The target is a DUF3828 domain-containing protein from Novosphingobium.

Target sequence: MRRMLMAMALLATPAMARVPEDLPMATPAQTLNVLYLDLAGLLGPRDRAPLWTGYLSQRLTALYDRMTALEATDGRRSLSREWLCLCDDPHHLKVPPLLVVENAGTDSAEVRVRLIGAAGWSRRLRVYMVREDAGWRIDDIAGEEGQRFSEAMARAVDAHVRGRGALGL

Starting minibinder sequence: EDIEDLIFDYVEELREAFSSDNPVVLTEVDKIDDNLKVRFYSIKDGKLVEIAEFDFDINELRR

Structure prediction before any mutation:
């Protein structure tokens, strides 16, 4: 009995493998932390869409839904990277990320994020958060070079519309 | 030097020094004017528990 328990304990020692699924999301930082833990593969199965795409503000959700509907009609994916990290492979991310909350009000906040990954990879992001009835939501994501998630989606929608016009559809 | 880099570097150093005994699963930093409040959280009995809190003046990082 004791030796089987020791063997099972040794097999269960990977770091961060036991993150609870029901971590609170009551603050902007708590919300983003959960979304980053999910993105890095520490919360539940990896064969579903990342949680963060379901935690967009009403404004951003409207744009996201339009973009994905257009993708469904022409079969083209519009965005080639994970915007919450601006990266191709989020499983290399060191979690939990460093999150600095600025300009926090009752219903809005800006969160500066520093991500660290394998081989010295690093990235800084600004995540704009708003509080809605269902909780804290992502209202935009900005990279260091001025890239904005909302603008990338708007450009993708425009490209889909122009592509359909060019085909005479 | 970018103050955001100084803040991130200090908080990372603090987390690394603190977390040897308690796994940190959430680092929360609130910046109010020139003051930072840094909180570390761990899991105890399946719940998120604050295990450390630090307050400091950002201007001390510029030295």
């Amino acid at each position: 009995m004791r030796r089987m328990l020791m063997a099972m304990a040794l097999l269960a020692t990977p770091a961060m493998a036991r993150v609870p699924e029901d971590l609170p999301m009551a603050t902007p930082a708590q919300t983003l932390n959960v979304l980053y833990l999910d993105l890095a593969g520490l919360l539940g199965p990896r064969d579903r869409a990342p949680l963060w795409t379901g935690y967009l503000s009403q404004r951003l959700t409207a744009l996201y839904d339009r973009m994905t509907a257009l993708e469904a009609t022409d079969g083209r994916r519009s965005l080639s990277r994970e915007w919450l990290c601006l990266c191709d492979d989020p499983h290399h991310l060191k979690v939990p990320p460093l999150l600095v909350v600025e300009n926090a009000g009752t219903d809005s906040a800006e969160v500066r994020v520093r991500l660290i990954g394998a081989a010295g990879w690093s990235r800084r992001l600004r995540v704009y958060m708003v509080r809605e009835d269902a909780g804290w939501r992502i209202d935009d994501i900005a990279g260091e070079e001025g890239q904005r998630f909302s603008e990338a989606m708007a450009r993708a929608v425009d490209a889909h519309v122009r592509g359909r016009g060019a085909l005479g559809l | 030097e970018d103050i955001e880099d100084l803040i991130f570097d200090y908080v990372e150093e603090l987390r690394e020094a603190f977390s040897s005994d308690n796994p940190v699963v959430l680092t929360e930093v609130d910046k109010i004017d020139d003051n930072l409040k840094v909180r570390f959280y761990s899991i105890k009995d399946g719940k998120l528990v604050e295990i450390a809190e630090f307050d400091f003046d950002i201007n001390e990082l510029r030295r």

All structures and binding outcomes described here are computed predictions, and none has been measured in an experiment.

The first variant carries the binder mutations R15→M, V24→K and V29→H, and its predicted affinity decreases sharply. In the starting design, binder V29 pairs its backbone with target L99 and V101 and rests against V100, while binder R15 hydrogen-bonds to the backbone of target P96. The variant has no reliable pose, so it is only an inference that a bulkier, polar histidine disturbs the strand pairing.

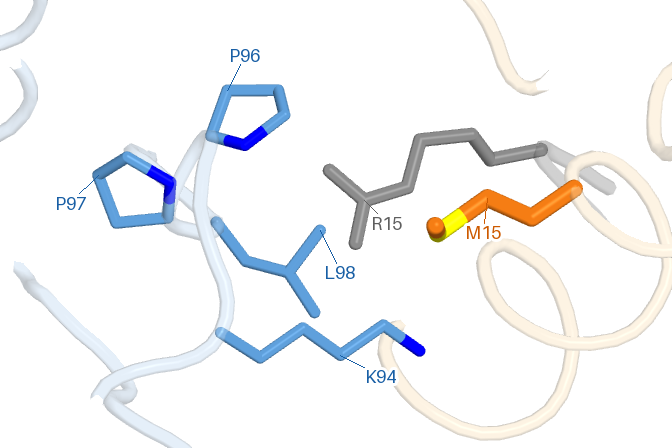
R15→M overlaid on the earlier pose near target K94, P96 and L98, with the old side chain gray, the new one orange and target residues blue. Throughout, dashed lines are the polar contacts of just the one model drawn; the discussion ignores those that don't recur across predictions.

Combining E4→H, F8→R and V24→I is predicted to diminish binding greatly. On the binder's helix, F8 originally lies among target L98, V100, R112, V113, R114 and R124, and binder E4 forms salt bridges with target R112 and R124. No dependable complex emerges, plausibly because a positive charge now faces these arginines while an acidic partner has gone.

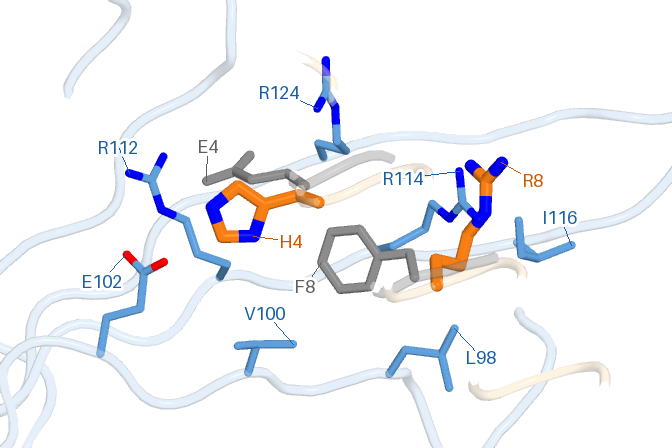
E4→H and F8→R on the earlier pose, with target L98, V100, R112, R114 and R124.

With E4→K and D5→L, computed binding goes down steeply. The original acids pair with the target's arginine cluster, D5 reaching R114 and R124. The variant cannot be placed with confidence, but replacing both acids, one with a lysine, probably turns local attraction into repulsion.

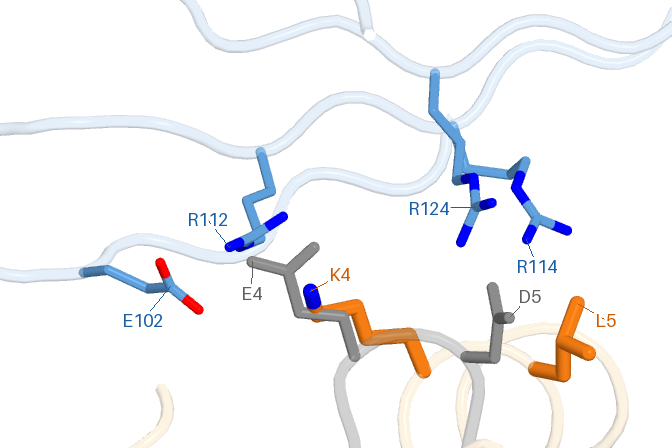
E4→K and D5→L beside target E102, R112, R114 and R124.

The set D5→N, I43→V and L48→F is predicted to be harmless but no help, so the starting design remains the current lead. Binder N5 trades its salt bridges for a hydrogen bond to target R114 and packing against R124. On the binder's strands, V43 meets target L23 instead of P20, and F48 adds target L23 and Q30 to the existing P24 contact. The extra packing may offset the lost charge, or each change may matter little.

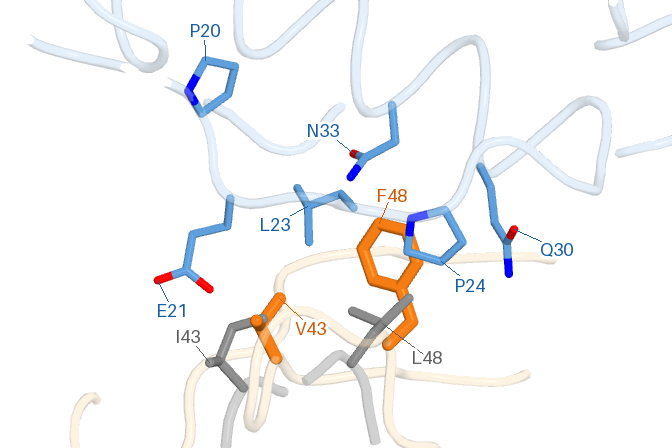
L48→F and I43→V near target P20, L23, P24 and Q30.

A variant with E4→A, D9→S, E16→Y and K31→L shows a large decrease in predicted affinity. It removes the acids through which binder positions 4 and 9 engage the target arginines, along with the lysine lying against target E102. No trustworthy pose is available, though lost charge complementarity is a reasonable explanation.

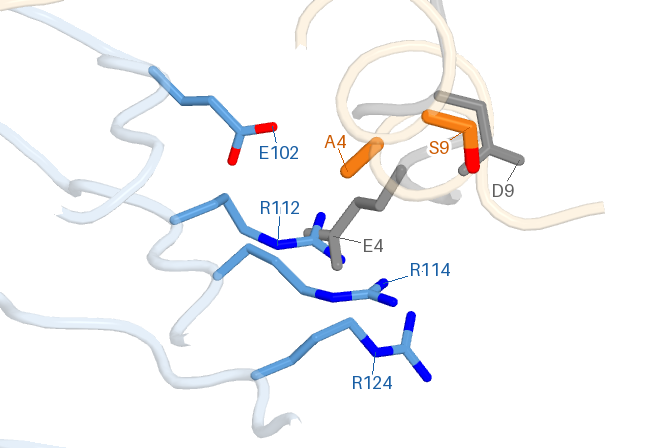
E4→A and D9→S with target E102, R112, R114 and R124.

When E4→L, L48→Y and D57→T are made together, the modelled interface improves, and this variant becomes the current lead. Binder L4 gives up the salt bridges to pack against target V100 and R112, suggesting that nonpolar contact can substitute for charge here. Binder Y48 covers target L23, P24 and Q30, while T57 makes no lasting contact. The binder also shifts, bringing its E12 into a salt bridge with target R114 and its I43 against target L23. The gain cannot be assigned to any one mutation.

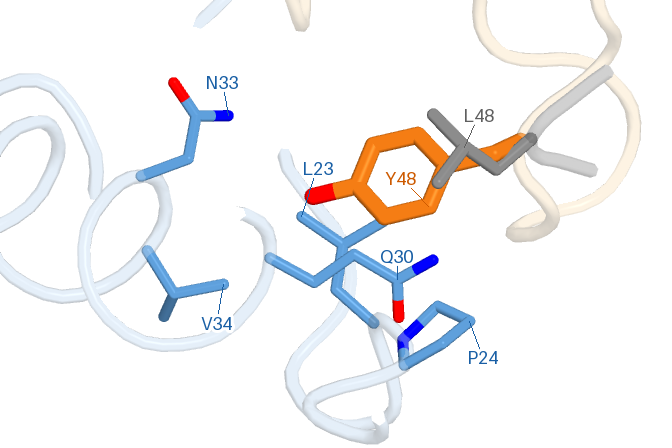
L48→Y among target L23, P24, Q30, N33 and V34.

Adding S42→T and Y48→N is predicted to boost binding greatly, and both are carried forward. Binder N48 retains only the contact with target P24, and T42 has no steady partner on the target. As the pose moves, binder L4 reaches target R124 and binder L26 reaches target L37 and P96, although hydrogen bonds to target T27 and N33 disappear. The smaller residue at 48 may let the binder settle differently, and threonine may favor the strand it sits in, but the contacts do not fully explain so large a gain.

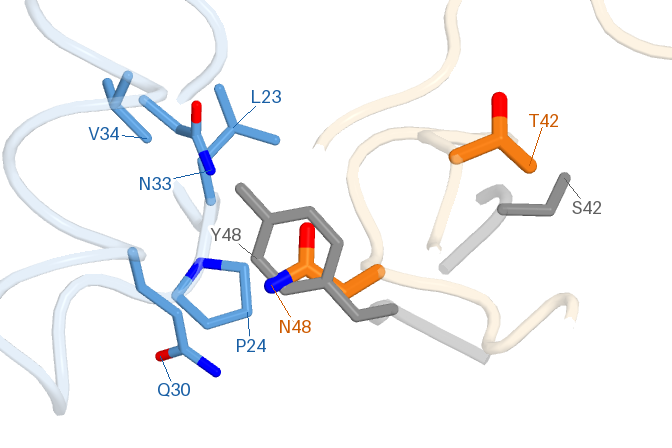
Y48→N and S42→T, shown with target L23, P24, Q30 and N33.

The mutations F8→Q, D9→W, V24→I and G46→L are together predicted to be very harmful. Of the broad target patch under binder F8, glutamine keeps only L98, and binder W9 offers nothing steady in place of the salt bridge to target R114. The binder moves, and its R15 loses the hydrogen bond to target P96. Since loop positions 24 and 46 only graze the target, the helix mutations are the likelier cause.

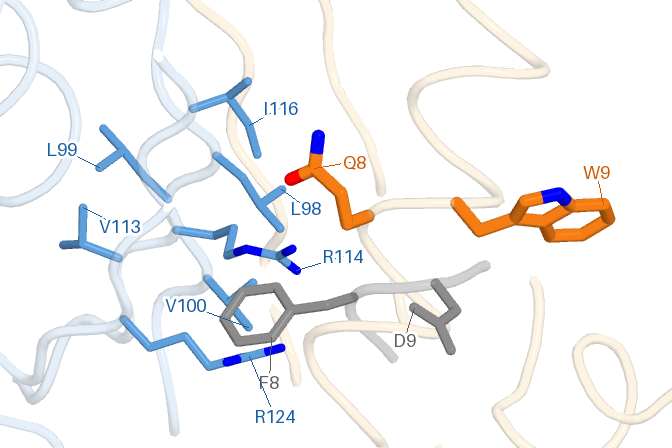
F8→Q and D9→W near target L98, V100, R114 and R124.

Pairing F8→R with V29→I sends computed binding far down. No convincing pose is found, but arginine presumably suits neither the nonpolar target residues L98 and V100 nor the positive charges around them. Binder I29 may also crowd the strand pairing beside target V100.

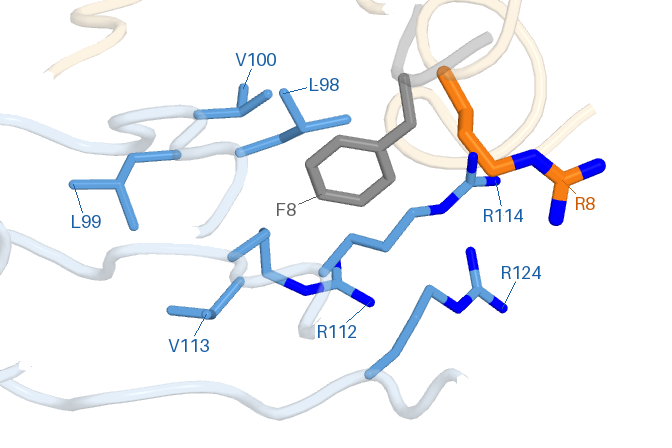
F8→R superimposed on the earlier pose, among target L98, V100, R112, R114 and R124.

After L4→A, R15→E, E28→A and V29→I, predicted affinity decreases markedly. In the current lead, binder L4 lies against target V100, R112 and R124, binder R15 against target L98, and binder E28 against target A29. The alanines would be expected to give up packing, but with the variant's placement uncertain, the cause remains unresolved.

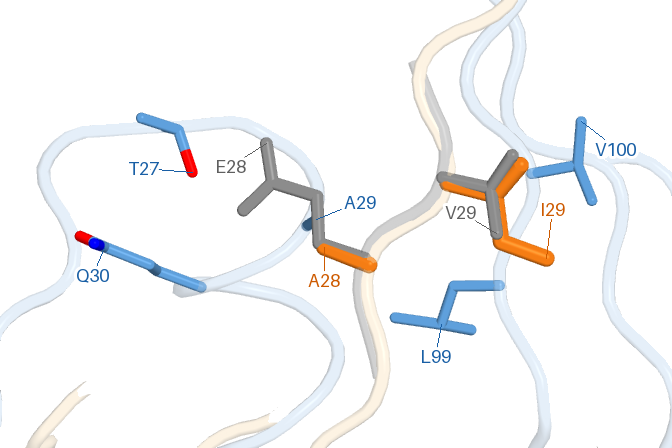
V29→I and E28→A on the earlier pose, beside target T27, A29, L99 and V100.

With F8→T, Y41→F and I43→S, the modelled interface deteriorates severely. Binder T8 only brushes target L98, R114 and I116. Binder F41 lacks the hydroxyl that bonded to target N33, and S43 no longer reaches target L23. The pose shifts, probably because the helix and the sheet lose support at once.

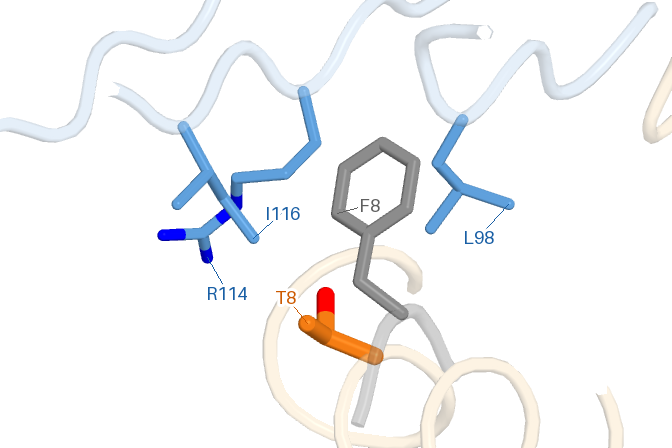
F8→T with target L98, R114 and I116, the old binder overlaid on the new pose.

Introducing L4→I, E12→D and N48→Q is predicted to diminish binding substantially. Binder I4 touches target E102 and R112 but leaves V100 and R124, and the shorter D12 loses the salt bridge to target R114. Binder Q48 still meets target P24, while binder Y41 loses its hydrogen bond to target N33. Each mutation preserves chemical character, which suggests that side-chain shape and length matter.

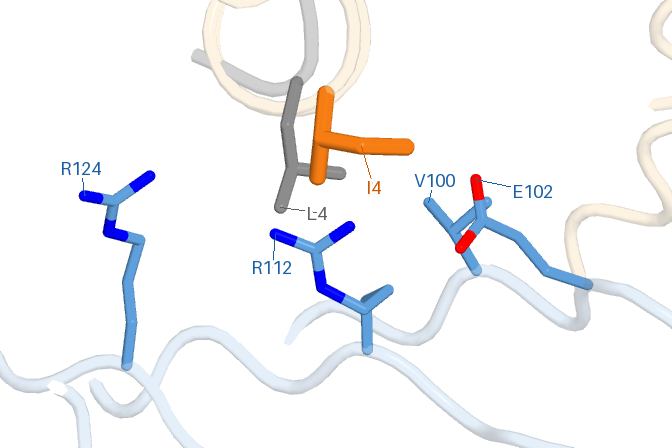
L4→I next to target V100, E102, R112 and R124.

For F8→W, L26→I and N48→R, computed binding goes down, though less drastically. Binder W8 keeps most of the phenylalanine's partners but misses target R124, and I26 and R48 keep those of their predecessors. Binder D5 loses its salt bridge to target R114, and binder T27 its hydrogen bond to target L99. The larger ring may fit the patch at some cost to its neighbors.

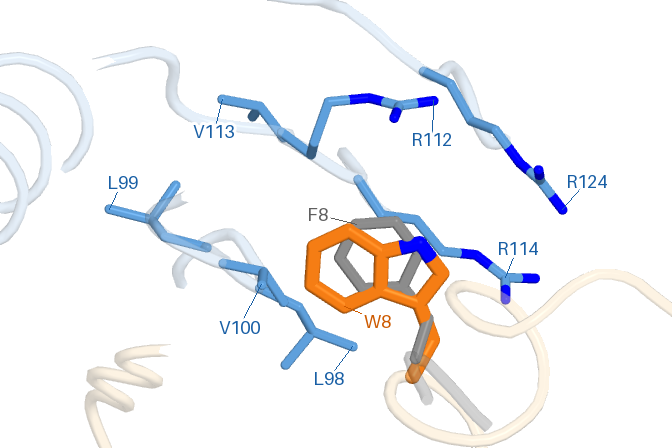
F8→W among target L98, V100, R112, R114 and R124.

The combination D5→L, R15→Q, V29→I and Y41→H is predicted to be strongly harmful. It replaces binder side chains that bond to target R114, R124, P96 and N33, and enlarges the valine on the paired strand. No settled pose results, so the loss of these polar contacts is a likely explanation rather than an observed one.

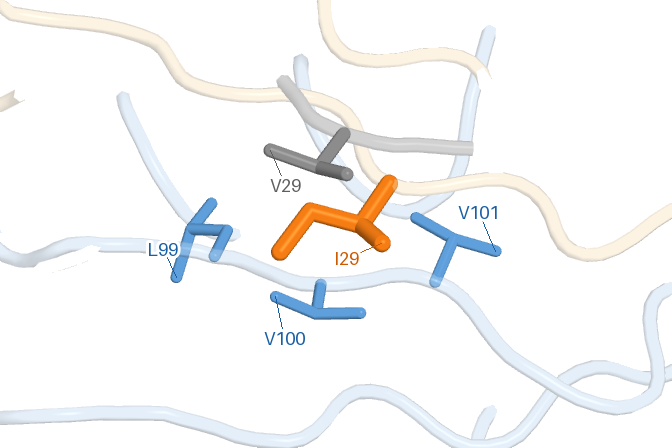
V29→I placed on the earlier pose, alongside target L99, V100 and V101.

With D9→N, E12→H, V24→I and E28→V, predicted affinity increases, and the variant becomes the current lead. Binder positions 9 and 12 both surrender salt bridges to target R114, but H12 now rests on target I116. Binder V28 offers target A29 a nonpolar neighbor, while I24 stays peripheral. Backbone hydrogen bonds form between binder T27 and target L99 and between binder V25 and target N33, although binder L26 leaves target L37 and P96. Longer strand pairing may be what outweighs the losses.

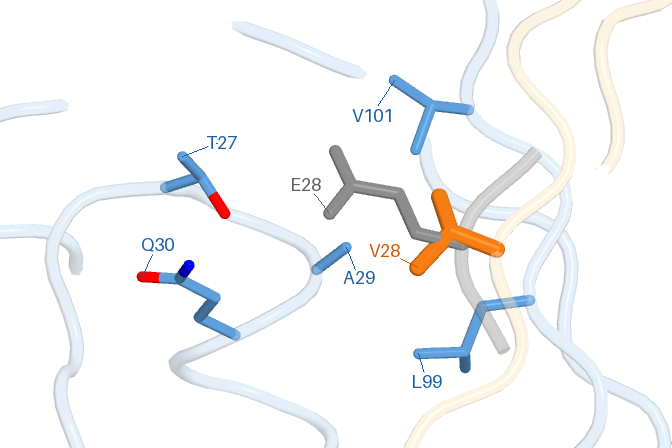
E28→V near target T27, A29, Q30, L99 and V101.

Under F8→E and V25→N, the modelled interface deteriorates sharply. Binder E8 keeps contact only with target L98 and R114, and N25 loses the backbone hydrogen bond to target N33. An acid might seem suited to the nearby arginines, but this site appears to need the broad nonpolar face of a ring.

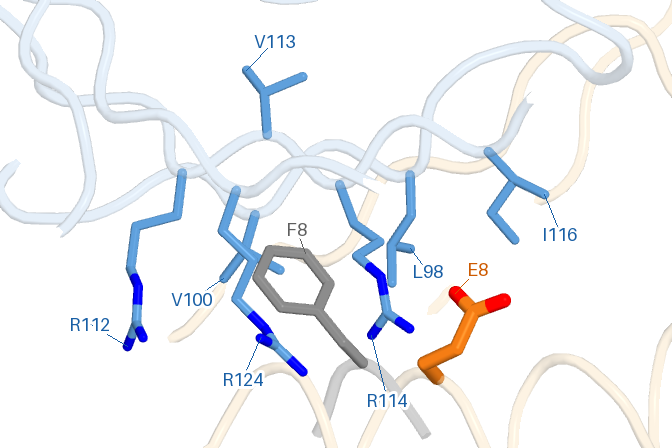
F8→E with target L98, V100, R112, R114 and R124.

The best design overall carries E4→L, D9→N, E12→H, V24→I, E28→V, S42→T, L48→N and D57→T, and is predicted to bind far better than the starting design.

Final sequence: EDILDLIFNYVHELREAFSSDNPIVLTVVDKIDDNLKVRFYTIKDGKNVEIAEFDFTINELRR

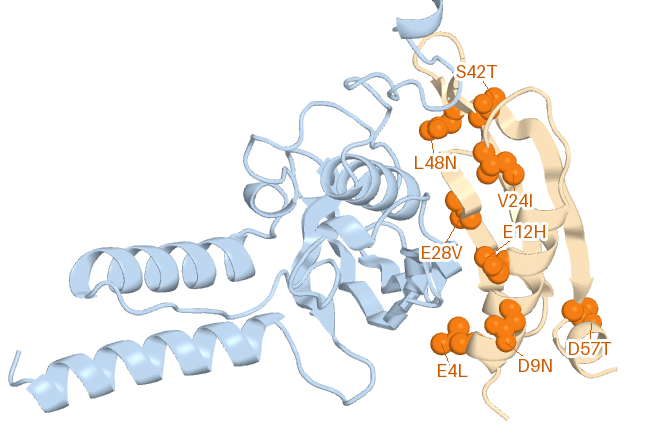
The final complex, with the target pale blue, the binder pale orange and side chains that differ from the start as orange spheres.

The predictions favor a binder that lays a strand along target L99 to V101 and a helix across L98, V100 and the cluster of R112, R114 and R124. The center of that helical face is binder F8. Every variant replacing it, always alongside other mutations, loses predicted affinity, and the tryptophan variant loses least. Beside it, the favored design has leucine at position 4 against target V100 and aspartates at 2 and 5 facing the arginines. The salt bridges are not all essential, since asparagine appears tolerated at 5, and asparagine at 9 with histidine at 12 belongs to an improved variant.

On the binder's sheet, the predictions favor backbone pairing through T27, V29 and K31, valine at 28 against target A29, tyrosine retained at 41, and an aliphatic residue at 43 near target L23. At position 48, asparagine accompanied by T42 is preferred to tyrosine, despite touching less of the target. The changes to avoid, each inferred from combined mutations, are positive charge at 4 or 8, small or polar residues at 8, alanine or isoleucine at 4, and side chains larger than valine at 29.